Q: Which surface does the antibody Fv cover on the HMA domain of mercuric reductase from Pseudomonas fluorescens? These are the sequences.

Target: MTEITVNGMTCTSCATHVKDALEKIPGVNAAVVSYPESRAQVMADTAVSHNQLLAAIAALGYQGS

Starting Fv: VH: EVQLVESGGDLVKPGGSLKLSCAASRFTFSRYSMSWVRQTPDKRLEWVATIISVENPTYYPDSVKGRFTISRDNAKNTLYLQMSSLRSEDTAMYYCARFSQMLLDYWGQGTSVTVSS VL: DVVMTQTPLSLPVSLGDQASISCRSSQSHLDSDAGPMVHWYLQKPGQSPKVLMYKISNRASGVSDRFSGSGSGTDFTLKISRVEAEDLGVYFCSQVEEVKTTFGAGTKLELK

Here is the predicted structure of the unmutated complex.
């Protein structure tokens, strides 16, 4: 399980977009995204790199770390 | 406030090439995905390129794919658009914009490109 | 691809009028709970576009509470309760699908 700080989410819809983008990555099993906590918790196969997760977040214009 | 200033627009002949620049300031440029958007003479807006802040993947619509290349230099806080095989329908005002939170939240003032015989 | 259809394309008004601008997306393509990312931009004469409303109903910083946005599915509306001279210009709706932004053709708000 990987935890990512995701800045810029302001609503449930924002969090759902981030969740959907992460779950489209091959090897990601599930993502739990909370906008009040600015957090994504990602369960993924070991082949999925941290930068793949960050790039998916950045493709929506958010900043992950 | 965020500042974006485009340059490099010119009059070029069909088939020509041109490189646009966008100078960014007053924000941490390297942390943001960036886009180019153009406005054609009929005032319609069209997204033409995005570069992602993480590892710099690039995206284009079919109308410009293979002809336009977006790039960035984070050390110089500069975004680029290399245009080649220019056509008359590429005539437009080209805007640099910051892509944040699924929104083009700040736009530059634009640089004008005219493709004409 | 998504097409955003704005109506009307030209909206002549008198100052103080209420104004309403419609935007329709060609697709309600979300099987998810996410909802579409629909934004409105205002381009005043001689200026670049600026964010007016984001995520349907949220006003950008400094935007008067005379502006309101609503909608769901494929149909979205921007309303101005009392038009002022500073509101004149071209209004664009947009929809974002990941990195891709699609714009409506614009609605020119102008004096009669």
């Amino acid at each position: 399980m990987t935890e990512i700080t995701v800045n810029g989410m302001t609503c449930t819809s924002c969090a759902t977009h981030v969740k959907d983008a992460l779950e489209k990555i091959p090897g990601v099993n599930a993502a739990v995204v909370s906008y009040p906590e600015s957090r994504a918790q990602v369960m993924a196969d070991t082949a999925v790199s941290h930068n793949q997760l960050l790039a998916a977040i950045a493709a929506l214009g958010y900043q992950g770390s | 406030e965020v500042q974006l200033v485009e340059s490099g627009g010119d009059l070029v002949k069909p088939g020509g090439s041109l490189k646009l620049s966008c100078a960014a300031s007053r924000f941490t440029f390297s942390r943001y995905s960036m886009s180019w958007v153009r406005q054609t003479p009929d005032k319609r807006l069209e997204w033409v390129a995005t570069i992602i802040s993480v590892e710099n993947p690039t995206y284009y619509p079919d109308s410009v794919k293979g002809r336009f290349t977006i790039s960035r230099d984070n050390a110089k806080n500069t975004l680029y658009l290399q245009m080649s095989s220019l056509r008359s329908e590429d005539t437009a005002m080209y805007y640099c914009a910051r892509f944040s939170q699924m929104l083009l939240d700040y736009w530059g003032q634009g640089t004008s490109v005219t493709v004409s015989s | 691809d998504v097409v955003m259809t704005q109506t009307p394309l030209s909206l002549p008004v008198s100052l103080g009028d209420q104004a309403s601008i419609s935007c329709r997306s060609s697709q309600s393509h979300l099987d998810s709970d996410a909802g579409p990312m629909v934004h409105w931009y205002l381009q005043k004469p001689g200026q670049s576009p600026k964010v007016l409303m984001y995520k349907i109903s949220n006003r950008a910083s400094g935007v008067s509470d005379r502006f309101s946005g609503s909608g769901s599915g494929t149909d979205f509306t921007l309303k101005i309760s009392r038009v002022e001279a500073e509101d004149l210009g071209v209004y664009f709706c947009s929809q974002v699908e990941e990195v891709k932004t699609t714009f409506g053709a614009g609605t020119k708000l102008e004096l009669k």

A: It covers two helices and the loops beside them. The light chain lies mainly along the target helix carrying C14, H17 and K24. The heavy chain lies along the helix from N51 to L60 and the loop continuing to Q63. Numbering is sequential along each chain, and binder residues are marked heavy or light. Nothing here is measured: every structure and every effect on binding is a model's prediction. Each mutant is compared with the template, the best design so far.

Q: Is predicted binding diminished in the heavy S53A + light G35K mutant?

A: Yes, greatly. In the starting design, heavy S53 in CDR-H2 grazes target A58, and the backbone of light G35 in CDR-L1 hydrogen-bonds to target H17. The mutant has no reliable pose, so there are no new contacts to read, and neither mutation can be blamed alone.

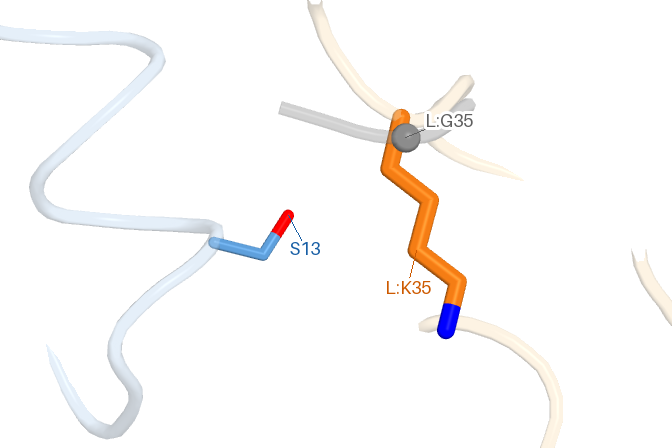
Light G35K near target S13, overlaid on the template's pose, with the old side chain gray, the new one orange and target residues blue. The close-ups each come from a single predicted structure, whose polar contacts are dashed; the text counts only contacts that most of the models share.

Q: Comment on whether light G35S favours or disfavours binding.

A: It is predicted to do neither. Serine keeps the backbone hydrogen bond to target H17 and adds one to S13, without a clear benefit. The position evidently has room for a small side chain, but the template keeps glycine.

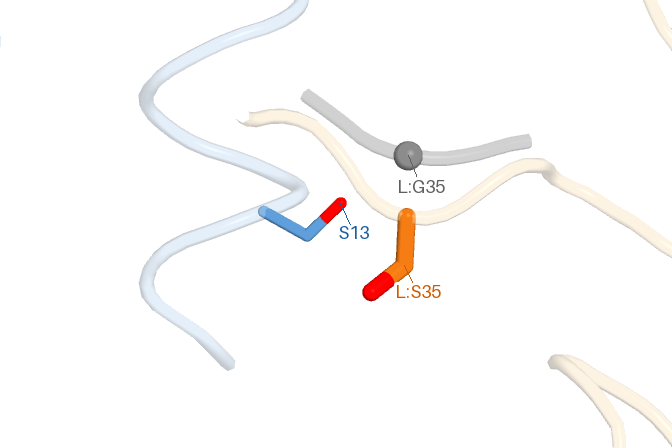
Light G35S beside target S13.

Q: After the light A34Q mutation, does predicted binding go down?

A: Yes, a long way. Light A34 in CDR-L1 rests against target T16 and H17. Glutamine leaves T16 to lie against H17 and D20, hydrogen-bonding to both. A close-fitting methyl group probably suits this helix face better than a long polar chain, whose new bonds must repay the cost of shedding water.

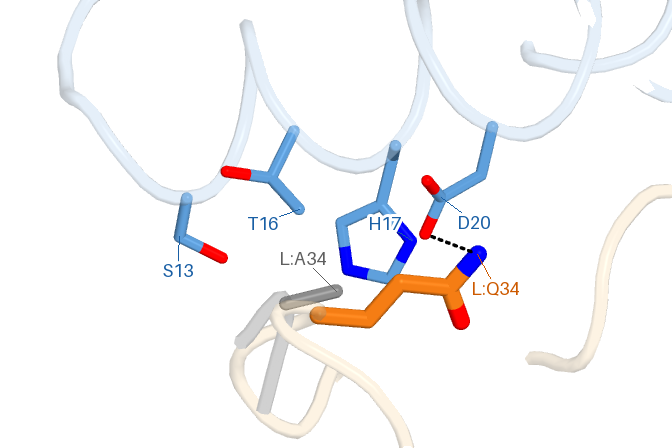
Light A34Q with target S13, T16, H17 and D20.

Q: Is binding diminished in the heavy R31N + light M37H mutant?

A: Yes, the prediction is weaker. Heavy R31 in CDR-H1 has a backbone hydrogen bond to target Q63, which asparagine only brushes. Light M37 in CDR-L1 packs against target C14 and H17, while histidine hydrogen-bonds to H17 and stays against it but leaves C14. Light A34 also loses target T16, and light G35 its bond to H17. That suggests a disturbed CDR-L1, though either mutation could be responsible for the decline.

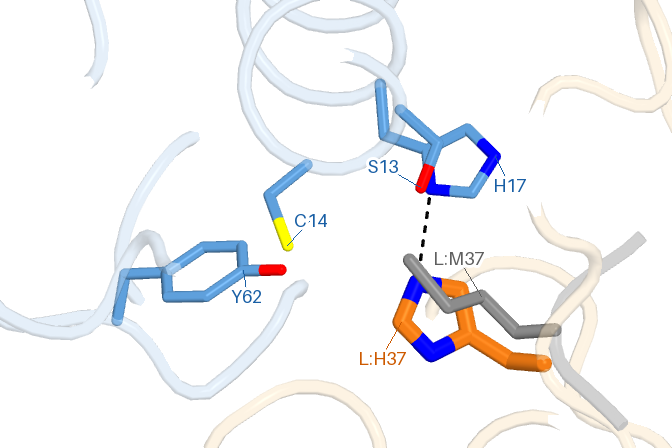
Light M37H with target S13, C14, H17 and Y62.

Q: Does heavy F99I favour or disfavour binding?

A: It strongly disfavours it in the model. Heavy F99 in CDR-H3 lies against target L60 and G61, and with isoleucine no dependable pose emerges. Glycine leaves the backbone exposed, and a flat ring plausibly covers it better than a short, branched side chain.

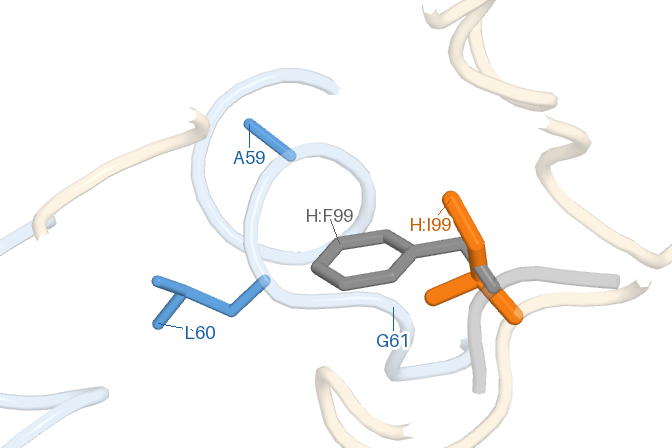
Heavy F99I overlaid on the template's pose, with target A59, L60 and G61.

Q: With light G35D, does binding go down?

A: No, it is predicted to go up, and this mutant becomes the template. Where glycine bonds to target H17, aspartate makes backbone hydrogen bonds to both S13 and H17. Serine makes the same bonds without the gain, so the contacts alone do not explain the difference.

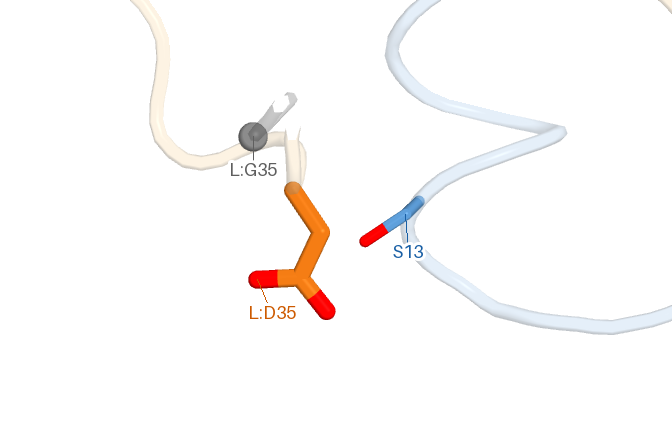
Light G35D beside target S13.

Q: Is predicted binding diminished by heavy I52L?

A: No, it is enhanced, and the mutation joins light G35D in the template. Heavy I52 in CDR-H2 sits on target A58 and A59, and leucine extends that contact to A55. Light V99 also gains a backbone-to-backbone hydrogen bond with target A59. Leucine branches farther from the backbone, which probably lets it spread across this shallow alanine patch.

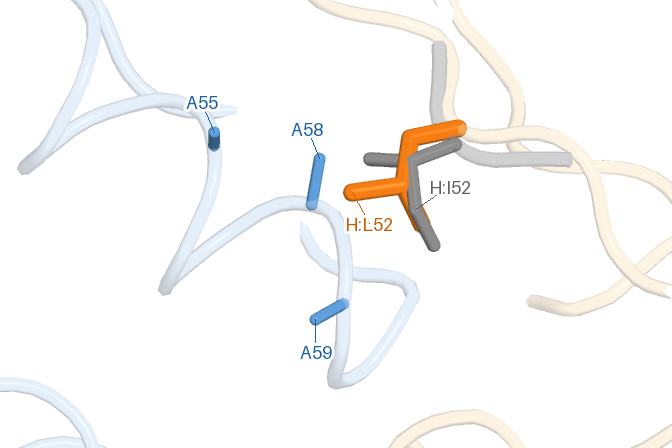
Heavy I52L with target A55, A58 and A59.

Q: Comment on whether light D33E favours or disfavours binding.

A: Neither, by the prediction. Light D33 in CDR-L1 only skims target T16, and glutamate finds no lasting partner. Lengthening an acidic side chain at the rim seems to matter little, and aspartate stays.

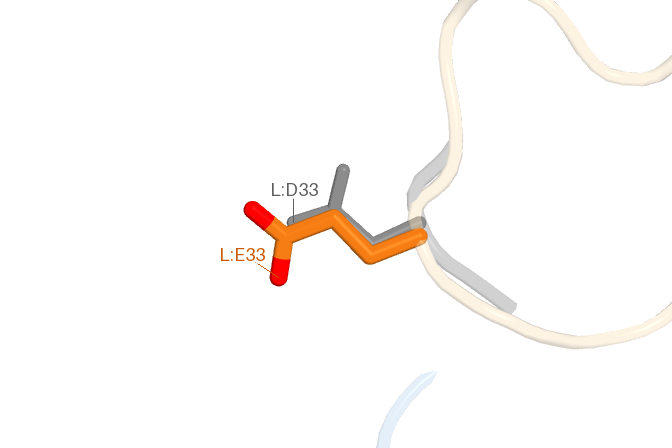
Light D33E, with no target residue near enough to draw.

Q: After heavy R31K, does predicted binding go down?

A: No, it stays level, and the template is unchanged. Lysine keeps arginine's positive charge and its hydrogen bond to target Q63. That bond comes from the binder's backbone, so either residue can supply it.

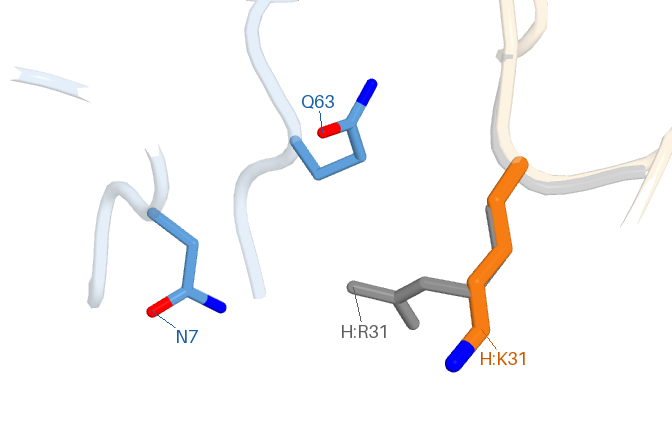
Heavy R31K with target N7 and Q63.

Q: Is binding diminished in the heavy L52M mutant?

A: Yes, the model has it sharply diminished. Leucine covers target A55, A58 and A59, whereas the methionine mutant cannot be placed with confidence. Being hydrophobic is apparently not enough. Isoleucine and leucine are both branched and compact, and the more flexible methionine may fail to hold that shape.

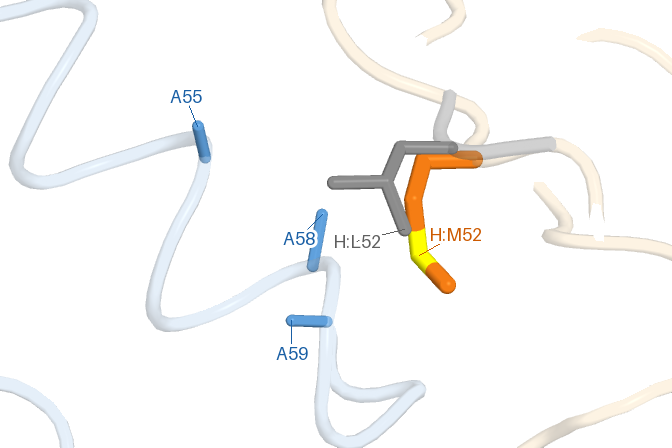
Heavy L52M with target A55, A58 and A59.

Q: Does heavy S100A + light E98V favour or disfavour binding?

A: It favours predicted binding, and both mutations enter the template. Heavy position 100 in CDR-H3 makes only glancing contact with target G61, as serine or alanine. Light E98 in CDR-L3 forms a salt bridge with target K24 and leans on L60. Valine gives up the bridge and packs against A59 and L60. Nonpolar cover may be worth more here than an exposed charge pair, but neither mutation appears alone, so the credit cannot be divided.

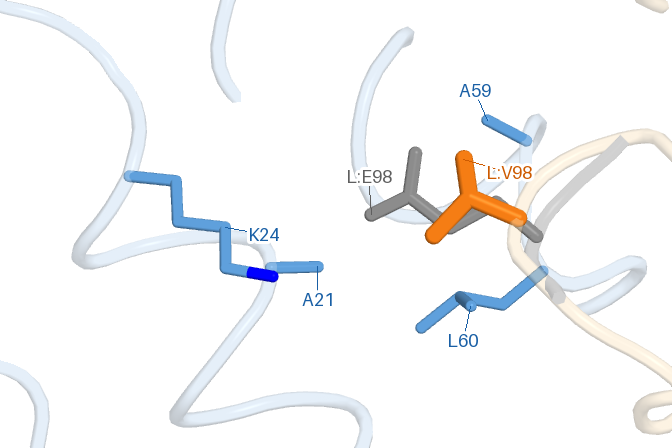
Light E98V with target A21, K24, A59 and L60.

Q: After heavy F99M, does binding go down?

A: Yes, it is predicted to fall steeply. Phenylalanine's packing on target L60 and G61 dwindles to faint contact with A59 and G61, and light V99 loses its backbone bond to target A59. The ring may therefore help to seat the neighbouring light loop as well.

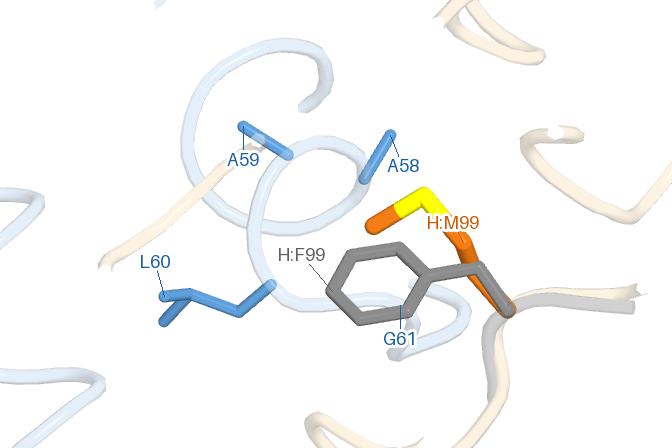
Heavy F99M with target A58, A59, L60 and G61.

Q: Is predicted binding diminished in the heavy F99I + light D35T mutant?

A: Yes, severely. Isoleucine scarcely reaches target L60 and G61, where the ring lies snugly. Threonine keeps aspartate's backbone bonds to target S13 and H17 and adds a side-chain bond to S13. Heavy Q101 gains a hydrogen bond to target T10 but leaves G8, heavy L52 leaves target A58, and light A34 leaves target S13. Heavy F99I alone is already damaging in the starting design, so it is the likelier cause, and threonine's own effect is unknown.

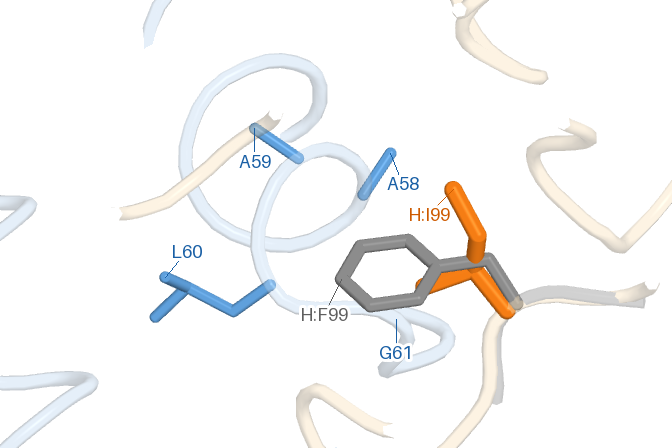
Heavy F99I with target A58, A59, L60 and G61.

Q: Comment on whether heavy F99L favours or disfavours binding.

A: It disfavours predicted binding, though less drastically than isoleucine or methionine. Leucine retains the packing against target L60 and G61, while light A34 loses touch with target S13. Leucine seems the closest of these to the ring's shape, but probably offers less surface. Phenylalanine stays.

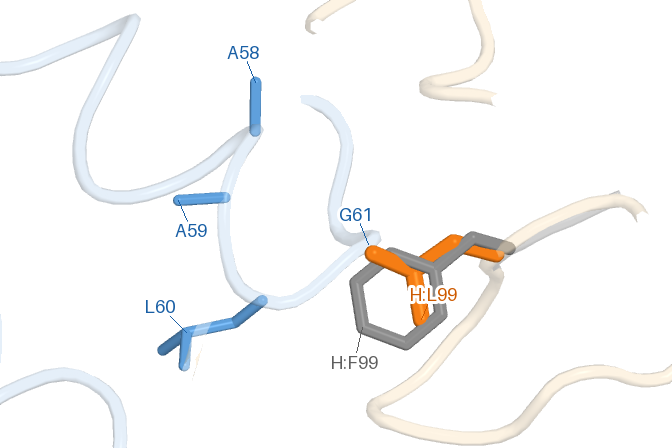
Heavy F99L with target A58, A59, L60 and G61.

Q: With light D31P + light D35E, does binding go down?

A: No, it stays about level in the model, so neither is kept. Light D31 in CDR-L1 has a salt bridge to target K24, which proline trades for packing against H17 and D20. Glutamate preserves the backbone bonds to target S13 and H17, and light A34 slips away from S13. Gains and losses may cancel, or both mutations may simply be mild.

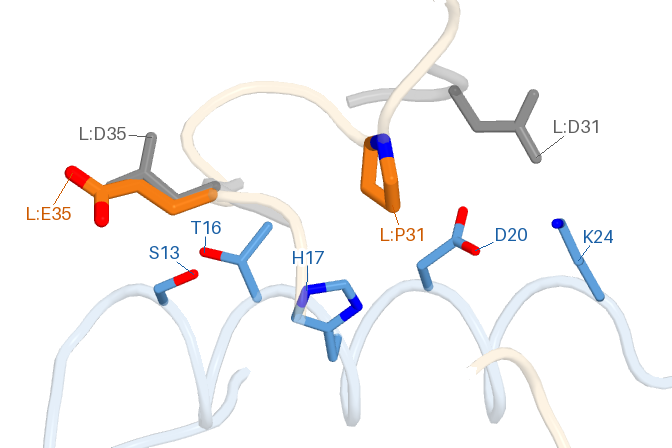
Light D31P and light D35E with target S13, T16, H17, D20 and K24.

Q: Is predicted binding diminished by heavy E55D?

A: No, it is essentially undiminished, and glutamate stays. Heavy E55 in CDR-H2 hydrogen-bonds to target N51 and rests against it, and aspartate does the same. The target's amide is apparently within reach of either carboxylate.

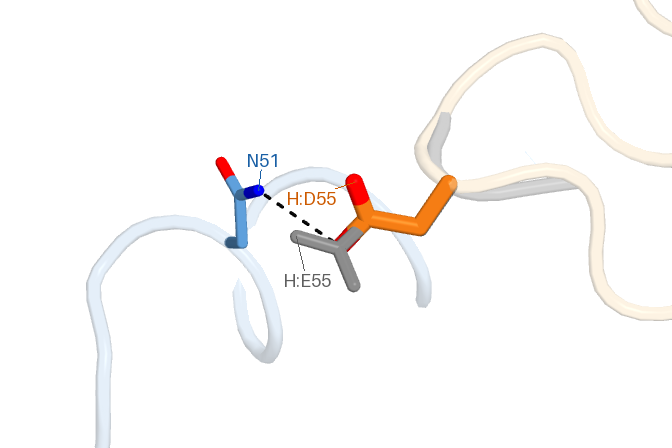
Heavy E55D with target N51.

Q: On the present template, does heavy R31K favour or disfavour binding?

A: It is predicted to do neither. Arginine here packs against target Q63 as well as bonding to it through the backbone. Lysine keeps only the bond, so that packing seems to add little. The template retains arginine.

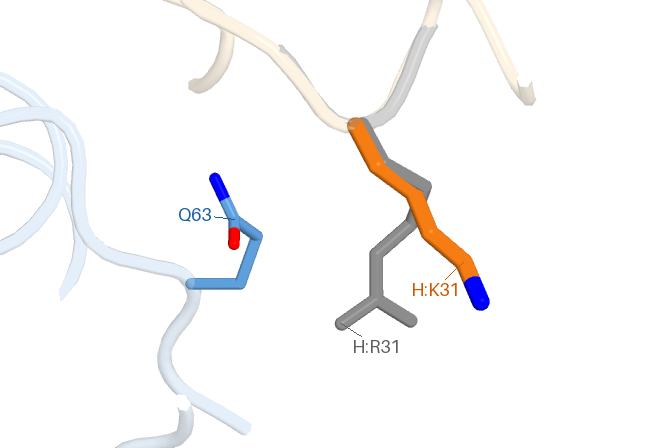
Heavy R31K with target Q63.

Q: Which design is best overall?

A: The template carrying heavy I52L + heavy S100A + light G35D + light E98V. It is predicted to bind far better than the start, with a confidently modelled interface.

Final Fv: VH: EVQLVESGGDLVKPGGSLKLSCAASRFTFSRYSMSWVRQTPDKRLEWVATILSVENPTYYPDSVKGRFTISRDNAKNTLYLQMSSLRSEDTAMYYCARFAQMLLDYWGQGTSVTVSS VL: DVVMTQTPLSLPVSLGDQASISCRSSQSHLDSDADPMVHWYLQKPGQSPKVLMYKISNRASGVSDRFSGSGSGTDFTLKISRVEAEDLGVYFCSQVEVVKTTFGAGTKLELK

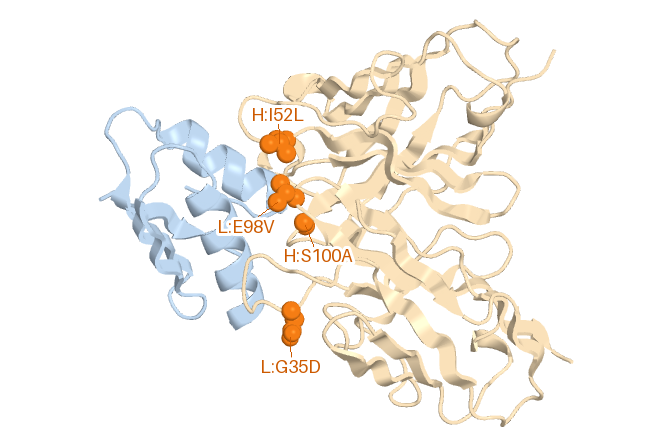
The whole final complex, with the target pale blue, the binder pale orange and the side chains that differ from the start as orange spheres.

Q: What does this target want from a binder?

A: The predictions favour closely fitted nonpolar side chains over target A55 and A58 to G61. Heavy 99 prefers phenylalanine to isoleucine, methionine or leucine. Heavy 52 prefers leucine, accepts isoleucine and fares badly with methionine. Valine at light 98 is favoured together with alanine at heavy 100. Around these, backbone hydrogen bonds join light V99 to target A59, heavy M102 to target L60 and heavy Q101 to target G61, though no mutant tests those binder positions.

On the helix carrying target H17, the predictions favour a small alanine at light 34 and aspartate at light 35, whose backbone bonds to target S13 and H17. The rim is more forgiving, taking arginine or lysine at heavy 31 and either acidic residue at heavy 55 and light 33.

The changes to avoid are removing the ring at heavy 99, putting methionine at heavy 52 and putting glutamine at light 34. Heavy S53A + light G35K and heavy R31N + light M37H are disfavoured as pairs. Extra hydrogen bonds alone do not reliably improve predicted binding on this surface, where side-chain shape appears to matter more.